Scientist: The target is a tetratricopeptide repeat protein from Stenotrophomonas: MDIRSAKLLLESGDLDGARKQLLEIVERDPSSERAWLLLVGLGFRTNDANLSLQALRQLEKIRPRDAFVVSGLVDCLIQLERYGEAKEVIRAFSDAAVPGTPAHDTVLQEHRRALQFINDRLEAAGKSSGSP

The starting antibody Fv is: VH: QVQLVQSGAEVKKPGSSVKVSCKASGGTFNIYIISWVRQAPGQGLEYLGYIRVLYGGTRYNQKFKGRVTITADKSTSTAYMELSSLRSEDTAVYYCARNNPKIVFDGSMAYWGQGTMVTVSS VL: DVVMTQSPLSLPVTLGQPASISCRSSQSLDESEDGTFLYWFQQRPGQSPRRLIYKASNRDSGVPDRFSGSGSGTDFTLKISRVEAEDVGVYYCMQSSQLPFTFGQGTKLEIK

Predicted starting complex, target first:
Amino acid sequence: MDIRSAKLLLESGDLDGARKQLLEIVERDPSSERAWLLLVGLGFRTNDANLSLQALRQLEKIRPRDAFVVSGLVDCLIQLERYGEAKEVIRAFSDAAVPGTPAHDTVLQEHRRALQFINDRLEAAGKSSGSP
Amino acid sequence: QVQLVQSGAEVKKPGSSVKVSCKASGGTFNIYIISWVRQAPGQGLEYLGYIRVLYGGTRYNQKFKGRVTITADKSTSTAYMELSSLRSEDTAVYYCARNNPKIVFDGSMAYWGQGTMVTVSS
Amino acid sequence: DVVMTQSPLSLPVTLGQPASISCRSSQSLDESEDGTFLYWFQQRPGQSPRRLIYKASNRDSGVPDRFSGSGSGTDFTLKISRVEAEDVGVYYCMQSSQLPFTFGQGTKLEIK
């Protein structure tokens, strides 16, 4: 089983087959950036934020503080309503000295809006579960 | 496949506003990035801005600062673009477009709506 | 703003002959090892744009293999190996490395 096989399955719409092959590839080679990236995309495509999160956590080990990996982590954690963890990811990225690239600046601007959303959701949850 | 269906043509007077809708059928609307692009008659394509549906984050082309507002309604799978203080040069076809869901915003605009003609006439 | 410049703006081509469209950006579009945030769109008369090429060189599903994209950095090319009648339209390049996303002026391809 190899990456080319899994990509062909993705292109043909055999998403279950592609998932199986990609998971086998990363089991044999946990350092396969290409396979993890395909799993991230597959998770988003199939509305499986847990799969995408699993793959992004592995990519974070290979590409620490990568702007695109961090953006994906925040998206998955928001989708899973894991807001505390999403805020931690945002804080860690903001605190790190990341070179000023268009991707970095874009992600920082997106993070400001993500934090506003997170805070609004946490406030709403406090009202609905708090002091009736 | 997910289709994007836009609202019908509009004729507007200068100084008014227009709000164009873009309904997504099927799929995973919550994780889309919906972009808006316009095309004046006989002219090229001009990017207006986008919304990340997941958390409502918006970014706009500074050329339209203060005049364009992009929103989304997850319950109806519909995105909206409102352009205020209309002028004759705002006469254009307005398109919505969405990404393929990916881990990174790329503004790829993989799939497009049919377009909405907005005519601003004095 | 990243300026995208297309050449030529008008491209009359004999049916069955190759066509080549150039796109240059005012800044490098290389963002990652997986490719370049450069895209090509086709707009047939009276239709919405259709994406042909993503990340400089990848054909979308259903796009004929006579279309190919190449280039990196600031210089990009869309090639059609043998022009067919259905290829008539306007072709746009676009960058998505930074906002605002910007398009080239368009290249009108027509059969002479």
């Amino acid at each position: 089983m190899d990456i080319r096989s899994a990509k062909l399955l993705l292109e043909s719409g055999d998403l279950d087959g592609a998932r199986k092959q990609l998971l086998e590839i990363v089991e044999r080679d946990p350092s396969s950036e290409r396979a993890w990236l395909l799993l991230v995309g597959l998770g988003f495509r199939t509305n499986d934020a847990n799969l995408s999160l699993q793959a992004l956590r592995q990519l974070e080990k290979i590409r620490p503080r990568d702007a695109f990996v961090v953006s994906g982590l925040v998206d998955c954690l928001i989708q899973l309503e894991r807001y505390g963890e999403a805020k931690e990811v945002i804080r860690a990225f903001s605190d790190a000295a990341v070179p000023g690239t268009p991707a970095h600046d874009t992600v920082l601007q997106e993070h400001r809006r993500a934090l506003q959303f997170i805070n609004d959701r946490l406030e709403a949850a406090g009202k609905s579960s708090g002091s009736p | 496949q997910v289709q994007l269906v836009q609202s019908g043509a509009e004729v507007k007077k200068p100084g008014s506003s227009v709000k164009v809708s873009c309904k997504a059928s099927g799929g995973t609307f919550n994780i889309y990035i919906i972009s808006w692009v316009r095309q004046a008659p006989g002219q090229g394509l001009e990017y207006l801005g986008y919304i990340r549906v997941l958390y409502g984050g918006t970014r706009y082309n500074q050329k339209f600062k203060g005049r364009v507002t992009i929103t989304a309604d997850k319950s109806t799978s519909t995105a909206y673009m409102e352009l205020s203080s209309l002028r004759s040069e705002d006469t254009a076809v307005y398109y919505c477009a969405r990404n393929n869901p990916k881990i990174v915003f790329d503004g790829s605009m993989a799939y497009w709506g049919q377009g909405t003609m907005v005519t601003v006439s004095s | 703003d990243v300026v995208m410049t297309q050449s030529p703006l008008s491209l009359p081509v004999t049916l069955g002959q190759p066509a080549s469209i150039s796109c240059r950006s005012s800044q490098s579009l290389d963002e990652s090892e997986d490719g370049t945030f450069l895209y090509w769109f086709q707009q047939r008369p009276g239709q919405s744009p259709r994406r042909l090429i993503y990340k400089a060189s990848n054909r979308d599903s259903g796009v004929p293999d006579r279309f190919s994209g190449s280039g990196s950095g600031t210089d990009f090319t869309l090639k059609i190996s043998r022009v067919e009648a259905e290829d008539v339209g306007v072709y746009y390049c676009m960058q998505s490395s930074q906002l605002p996303f910007t398009f080239g002026q368009g290249t009108k391809l027509e059969i002479k």

All structures and mutation effects here are computed predictions, not measurements.

Numbering sequentially along each chain, the first round makes LC Glu31→Tyr and LC Leu99→Phe. In which direction do they push binding?

Colleague: Sharply upward, the prediction says, and both are carried forward. LC Glu31, in CDR-L1, only grazes the target. Tyrosine lies against target Asp66, Phe68 and Ala103 and hydrogen-bonds to the backbone of Ala67. A neutral ring plausibly suits this aromatic and acidic patch better than a carboxylate does. LC position 99 makes no lasting contact before or after, but the mutations come together, so neither can take sole credit.

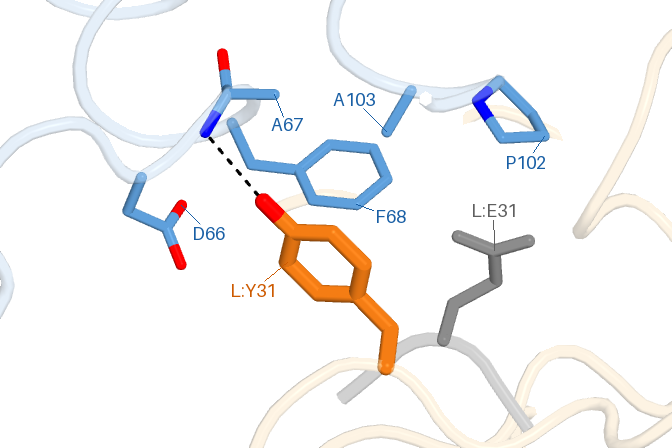
LC Glu31→Tyr near target Asp66, Ala67, Phe68 and Ala103, with the old side chain gray, the new one orange and target residues blue. The close-ups each come from a single predicted structure, whose polar contacts are dashed; only those that persist from model to model count as bonds in the text.

Scientist: What is your best estimate for HC Thr58→Ser with HC Lys102→Trp: do they strengthen, weaken or preserve binding?

Colleague: They roughly preserve it, by this estimate, and neither is kept. In CDR-H3, tryptophan exchanges the lysine's contact with target Arg45 for Val40, Phe44 and Phe68. Meanwhile HC Val104 and Phe105 lose hydrophobic contacts, and serine drops the threonine's hydrogen bond to target Arg113. Gains and losses may cancel.

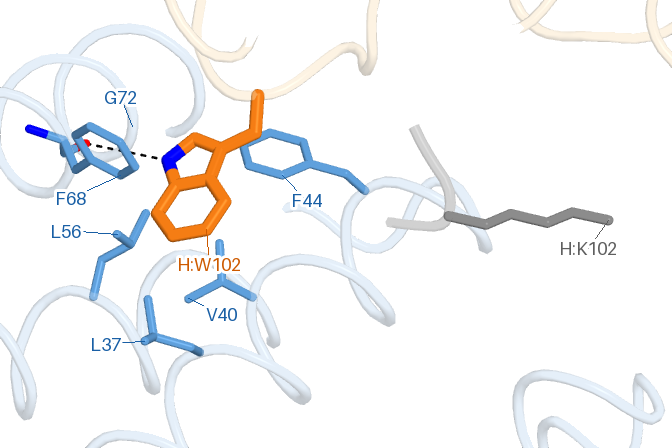
HC Lys102→Trp among target Val40, Phe44 and Phe68, with the old binder laid onto the new pose.

Scientist: How should HC Gly107→Tyr with LC Ser97→Leu rank against the best design so far?

Colleague: Above it in predicted binding, so both stay. Neither original residue has a steady hold on the target, whereas both replacements, from CDR-H3 and CDR-L3, reach target Phe68. HC Tyr55 also gains a hydrogen bond to target Glu110, although HC Phe105 loses some packing. Surrounding the Phe68 ring with nonpolar surface is a likely benefit, with each mutation's share unknown.

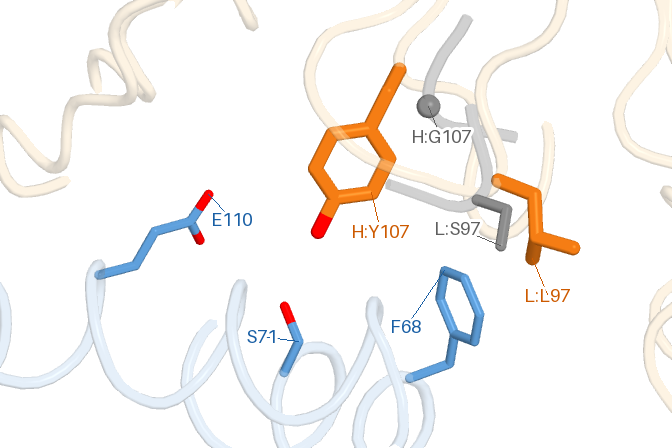
HC Gly107→Tyr and LC Ser97→Leu with target Phe68, Ser71 and Glu110.

Scientist: What is your verdict on HC Leu54→Thr: a help, a hindrance or neither?

Colleague: A predicted hindrance, so leucine remains. From CDR-H2, it rests against Asp75, Ile78 and Gln79 on a target helix. Threonine touches only Ile78, suggesting that this shorter, more polar side chain covers too little of the helix.

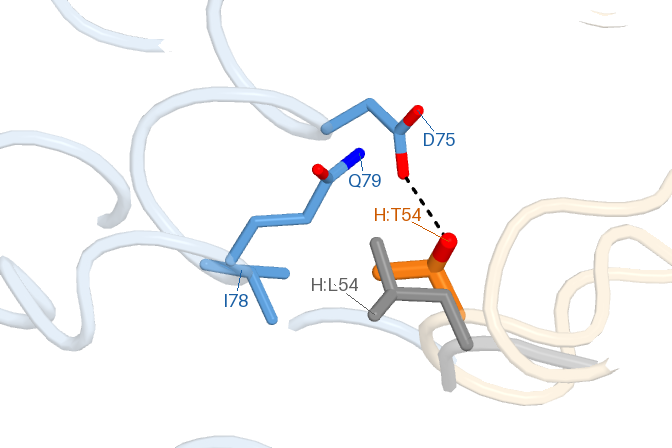
HC Leu54→Thr beside target Asp75, Ile78 and Gln79.

Scientist: Which way does HC Leu54→Lys move binding?

Colleague: Steeply downward in the prediction. The variant cannot be placed reliably on the target, so there are no new contacts to interpret. Lysine might seem a partner for target Asp75, but the leucine also covers Ile78, where burying a charge could be costly.

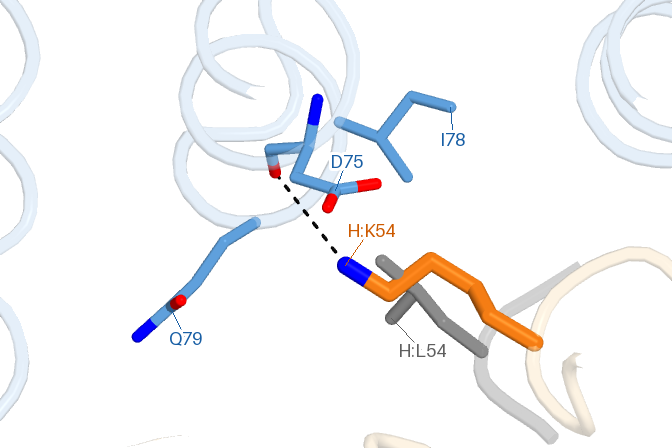
HC Leu54→Lys with target Asp75, Ile78 and Gln79.

Scientist: Would you expect HC Arg52→Asn to strengthen, weaken or preserve binding?

Colleague: To weaken it greatly, by this estimate. This CDR-H2 arginine forms salt bridges with target Asp75 and Glu110 and a hydrogen bond with Ser71. Asparagine scarcely reaches the acids, and HC Arg59 loses its hydrogen bond to target Gln109. The site appears to need a long, positively charged side chain.

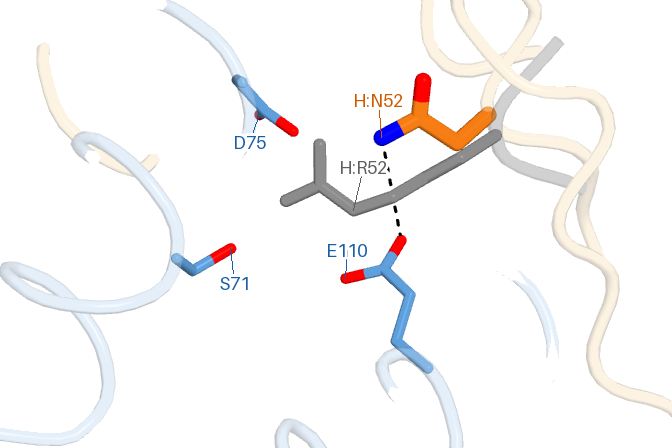
HC Arg52→Asn with target Ser71, Asp75 and Glu110.

Scientist: Where does LC Ser32→Gly rank against the best design so far?

Colleague: About level in modelled binding, and it is not adopted. The CDR-L1 serine hydrogen-bonds to target Glu33 and Arg63, while glycine has no persistent contact. Those bonds may be worth little because water can satisfy the same groups.

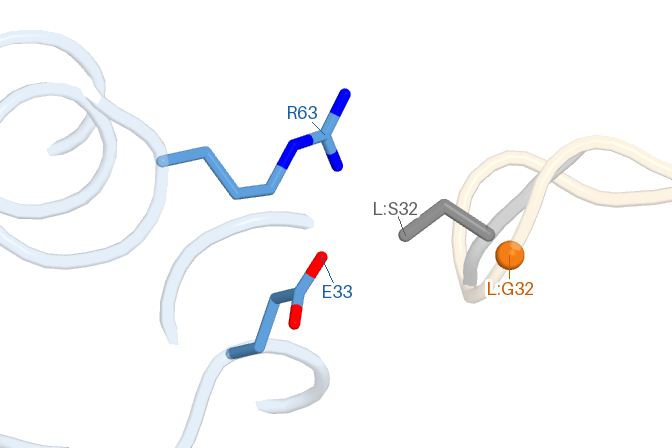
LC Ser32→Gly near target Glu33 and Arg63.

Scientist: Is LC Phe37→Leu a help, a hindrance or neither?

Colleague: A hindrance, as computed. Either side chain touches target Phe68 from CDR-L1, but with leucine, HC Tyr55 loses its hydrogen bond to target Glu110 and HC Arg59 stops leaning on that residue. The broad ring may fit Phe68 better and help set the angle of the whole Fv.

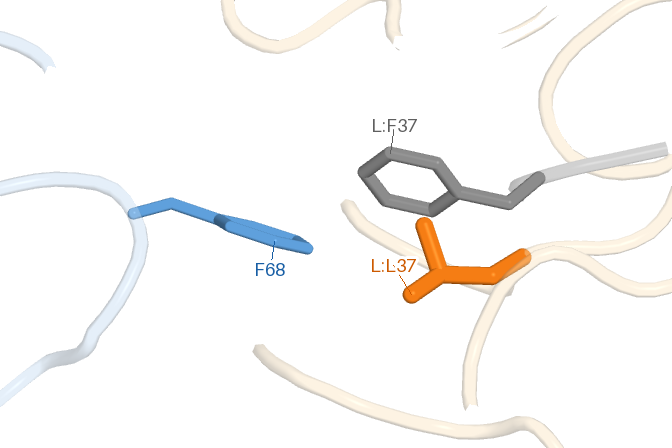
LC Phe37→Leu beside target Phe68.

Scientist: In which direction does HC Gly57→Asn push binding?

Colleague: Far downward, by prediction. The CDR-H2 glycine only brushes target Arg113, while asparagine hydrogen-bonds to Gln109 and presses against Glu110 and Arg113. However, HC Tyr50 and Arg59 lose their packing against target Glu110, and HC Arg52 loses its bond to target Ser71. Glycine probably allows a loop shape or close approach that its neighbours depend on.

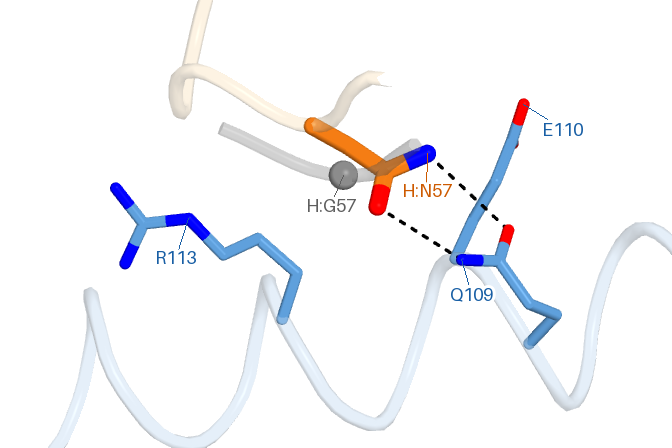
HC Gly57→Asn with target Gln109, Glu110 and Arg113.

Scientist: What do you estimate for HC Leu54→Tyr: stronger, weaker or unchanged binding?

Colleague: Much weaker, by this estimate. Tyrosine keeps target Ile78 and reaches Phe117, but gives up the leucine's contacts with Asp75 and Gln79. HC Val104 also comes off target Phe44. Taken with threonine and lysine, this suggests a site suited to a medium-sized aliphatic group.

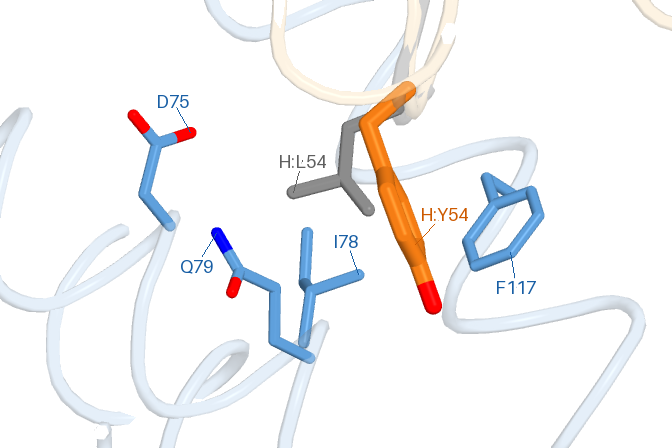
HC Leu54→Tyr among target Asp75, Ile78, Gln79 and Phe117.

Scientist: How does HC Arg52→Ile with HC Leu54→Val compare with the best design so far?

Colleague: It ranks far below in predicted binding. No trustworthy arrangement of the complex emerges, so the new contacts are unknown. Isoleucine cannot supply the arginine's salt bridges to target Asp75 and Glu110, and valine has less reach than leucine. Either or both could be responsible.

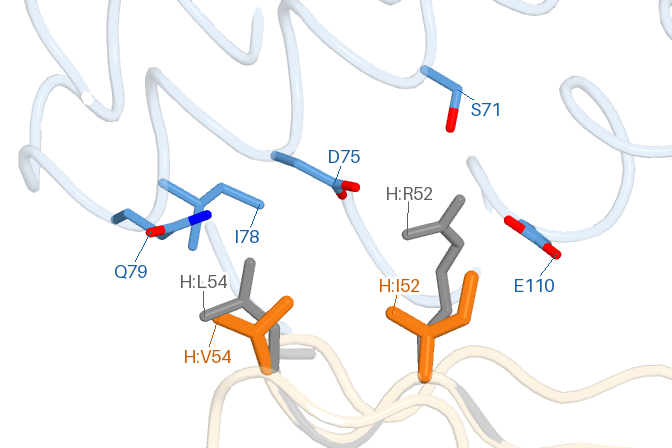
HC Arg52→Ile and HC Leu54→Val, laid onto the earlier design's pose, near target Asp75, Ile78, Gln79 and Glu110.

Scientist: And your verdict on HC Lys102→Phe?

Colleague: A hindrance to predicted binding. Phenylalanine keeps the lysine's contact with target Arg45 and adds Phe44, but HC Val104 loses its own contact with Phe44. As in the tryptophan round, an aromatic group here seems to gain packing at a neighbour's expense. The contacts do not settle why this variant fares worse than that one.

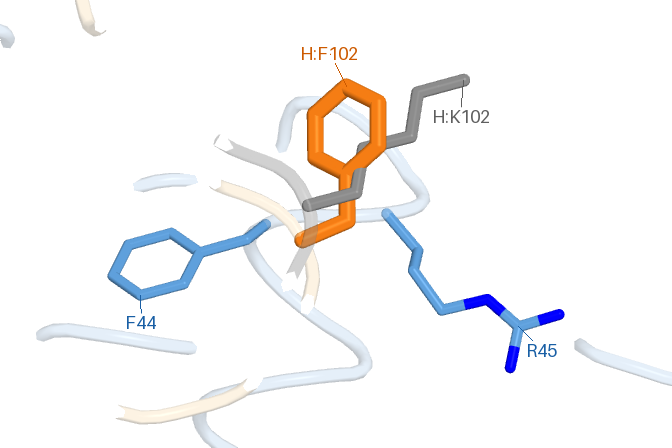
HC Lys102→Phe beside target Phe44 and Arg45.

Scientist: Which way does LC Leu97→Arg shift binding?

Colleague: Upward, according to the prediction, and it joins the best design so far. The local contacts do not explain this: the leucine's packing against target Phe68 is gone, and arginine sits near the similarly charged target Arg63. Elsewhere, HC Phe105 gains target Leu56 and Val69, and LC Tyr31 gains a backbone hydrogen bond with target Arg63, while some CDR-H2 contacts lapse. The benefit may come from that wider resettling.

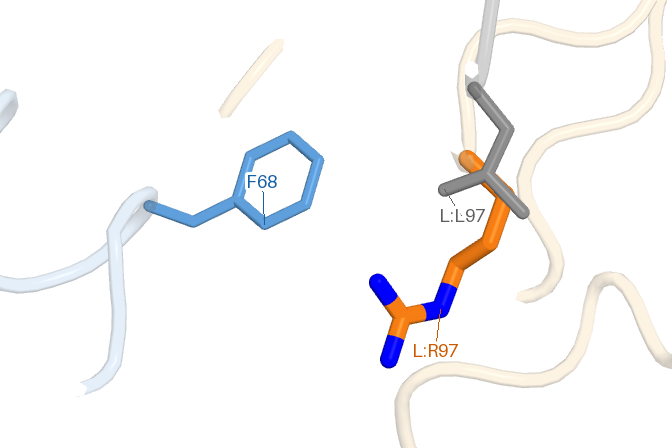
LC Leu97→Arg with target Phe68.

Scientist: Would HC Arg52→Ser with LC Phe99→Lys strengthen, weaken or preserve binding?

Colleague: Weaken it severely, by this estimate. Serine loses the salt bridges to target Asp75 and Glu110, and HC Leu54 slips off target Asp75 and Gln79. LC Lys99 forms its own salt bridge to target Glu110, where phenylalanine only skimmed Ala103 and Thr106, but that apparently cannot compensate. The asparagine round makes the missing arginine the likelier cause, though this pair does not isolate it.

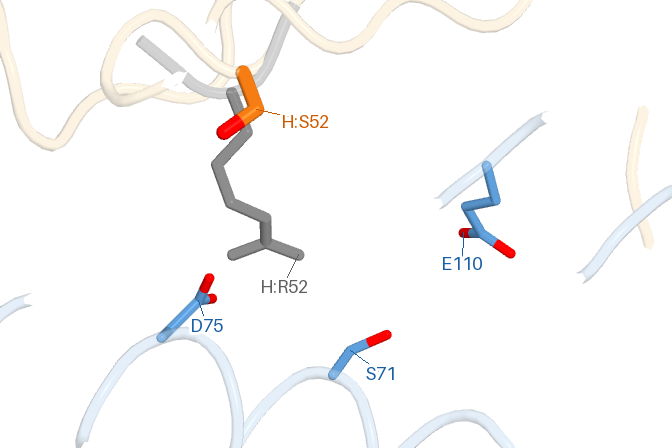
HC Arg52→Ser with target Ser71, Asp75 and Glu110.

Scientist: Where would you rank HC Leu54→Thr combined with LC Asp34→Tyr?

Colleague: Below the best design so far, as modelled. In CDR-L1, tyrosine trades the aspartate's salt bridges with target Lys7 and Arg34 for packing against Leu37, Arg63, Asp66, Phe68 and Val69. Threonine now hydrogen-bonds to target Asp75 and touches Ile78, but still misses Gln79. Since threonine alone is unfavorable in an earlier design, the tyrosine's own effect remains uncertain.

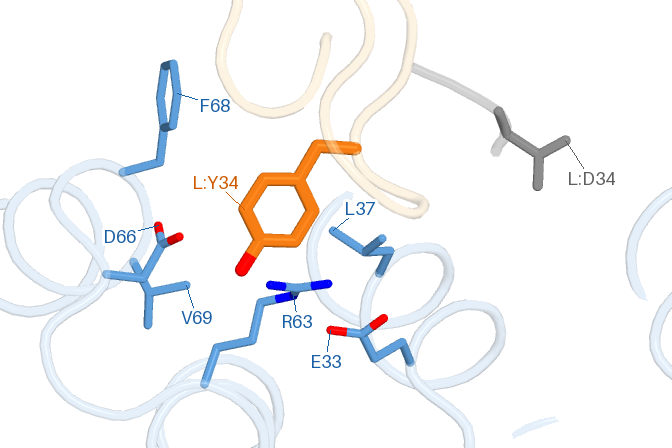
LC Asp34→Tyr among target Leu37, Arg63, Asp66, Phe68 and Val69, with the old binder laid onto the new pose.

Scientist: Does HC Tyr55→Asn help, hinder or do neither?

Colleague: Neither, really, in the prediction, so tyrosine stays. Asparagine retains target Ile78, Ala114 and Phe117 but loses Val74 and Glu110, including the hydrogen bond. HC Arg52 gains packing against target Asp75, which may offset the loss. The ring seems dispensable at this CDR-H2 position.

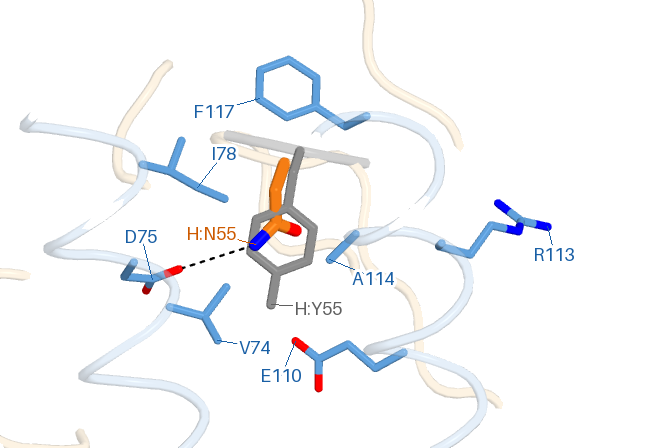
HC Tyr55→Asn among target Val74, Ile78, Glu110, Ala114 and Phe117.

Scientist: Which design ranks highest overall?

Colleague: The one carrying HC Gly107→Tyr, LC Glu31→Tyr, LC Leu99→Phe and LC Ser97→Arg, the last by way of leucine. Its interface is confidently modelled, and its predicted binding is far better than the start's: VH: QVQLVQSGAEVKKPGSSVKVSCKASGGTFNIYIISWVRQAPGQGLEYLGYIRVLYGGTRYNQKFKGRVTITADKSTSTAYMELSSLRSEDTAVYYCARNNPKIVFDYSMAYWGQGTMVTVSS VL: DVVMTQSPLSLPVTLGQPASISCRSSQSLDYSEDGTFLYWFQQRPGQSPRRLIYKASNRDSGVPDRFSGSGSGTDFTLKISRVEAEDVGVYYCMQSRQFPFTFGQGTKLEIK

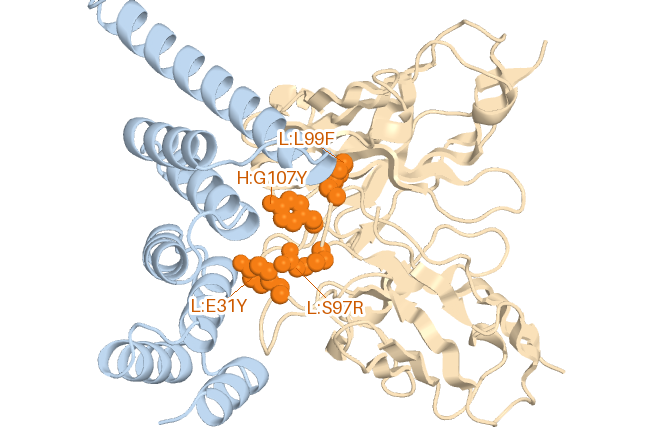
The whole final complex, with the target pale blue, the binder pale orange and side chains that differ from the start as orange spheres.

Scientist: So what does this target want from a binder?

Colleague: The predictions favor a closely fitted CDR-H2: arginine at HC 52 to bridge target Asp75 and Glu110, leucine at HC 54 to cover the helix around target Ile78, and glycine at HC 57. They also favor aromatic rings around target Phe68, supplied by LC Tyr31, LC Phe37 and HC Tyr107, though only Phe37 is tested alone. At LC 97 they prefer arginine to leucine, for unclear reasons, while LC 32 tolerates glycine and HC 55 tolerates asparagine.

They argue against removing the charge at HC 52, putting a shorter, charged or aromatic residue at HC 54, crowding HC 57 or giving up the ring at LC 37. Aromatics at HC 102 bring no predicted gain. Judge an added contact together with what its neighbours lose.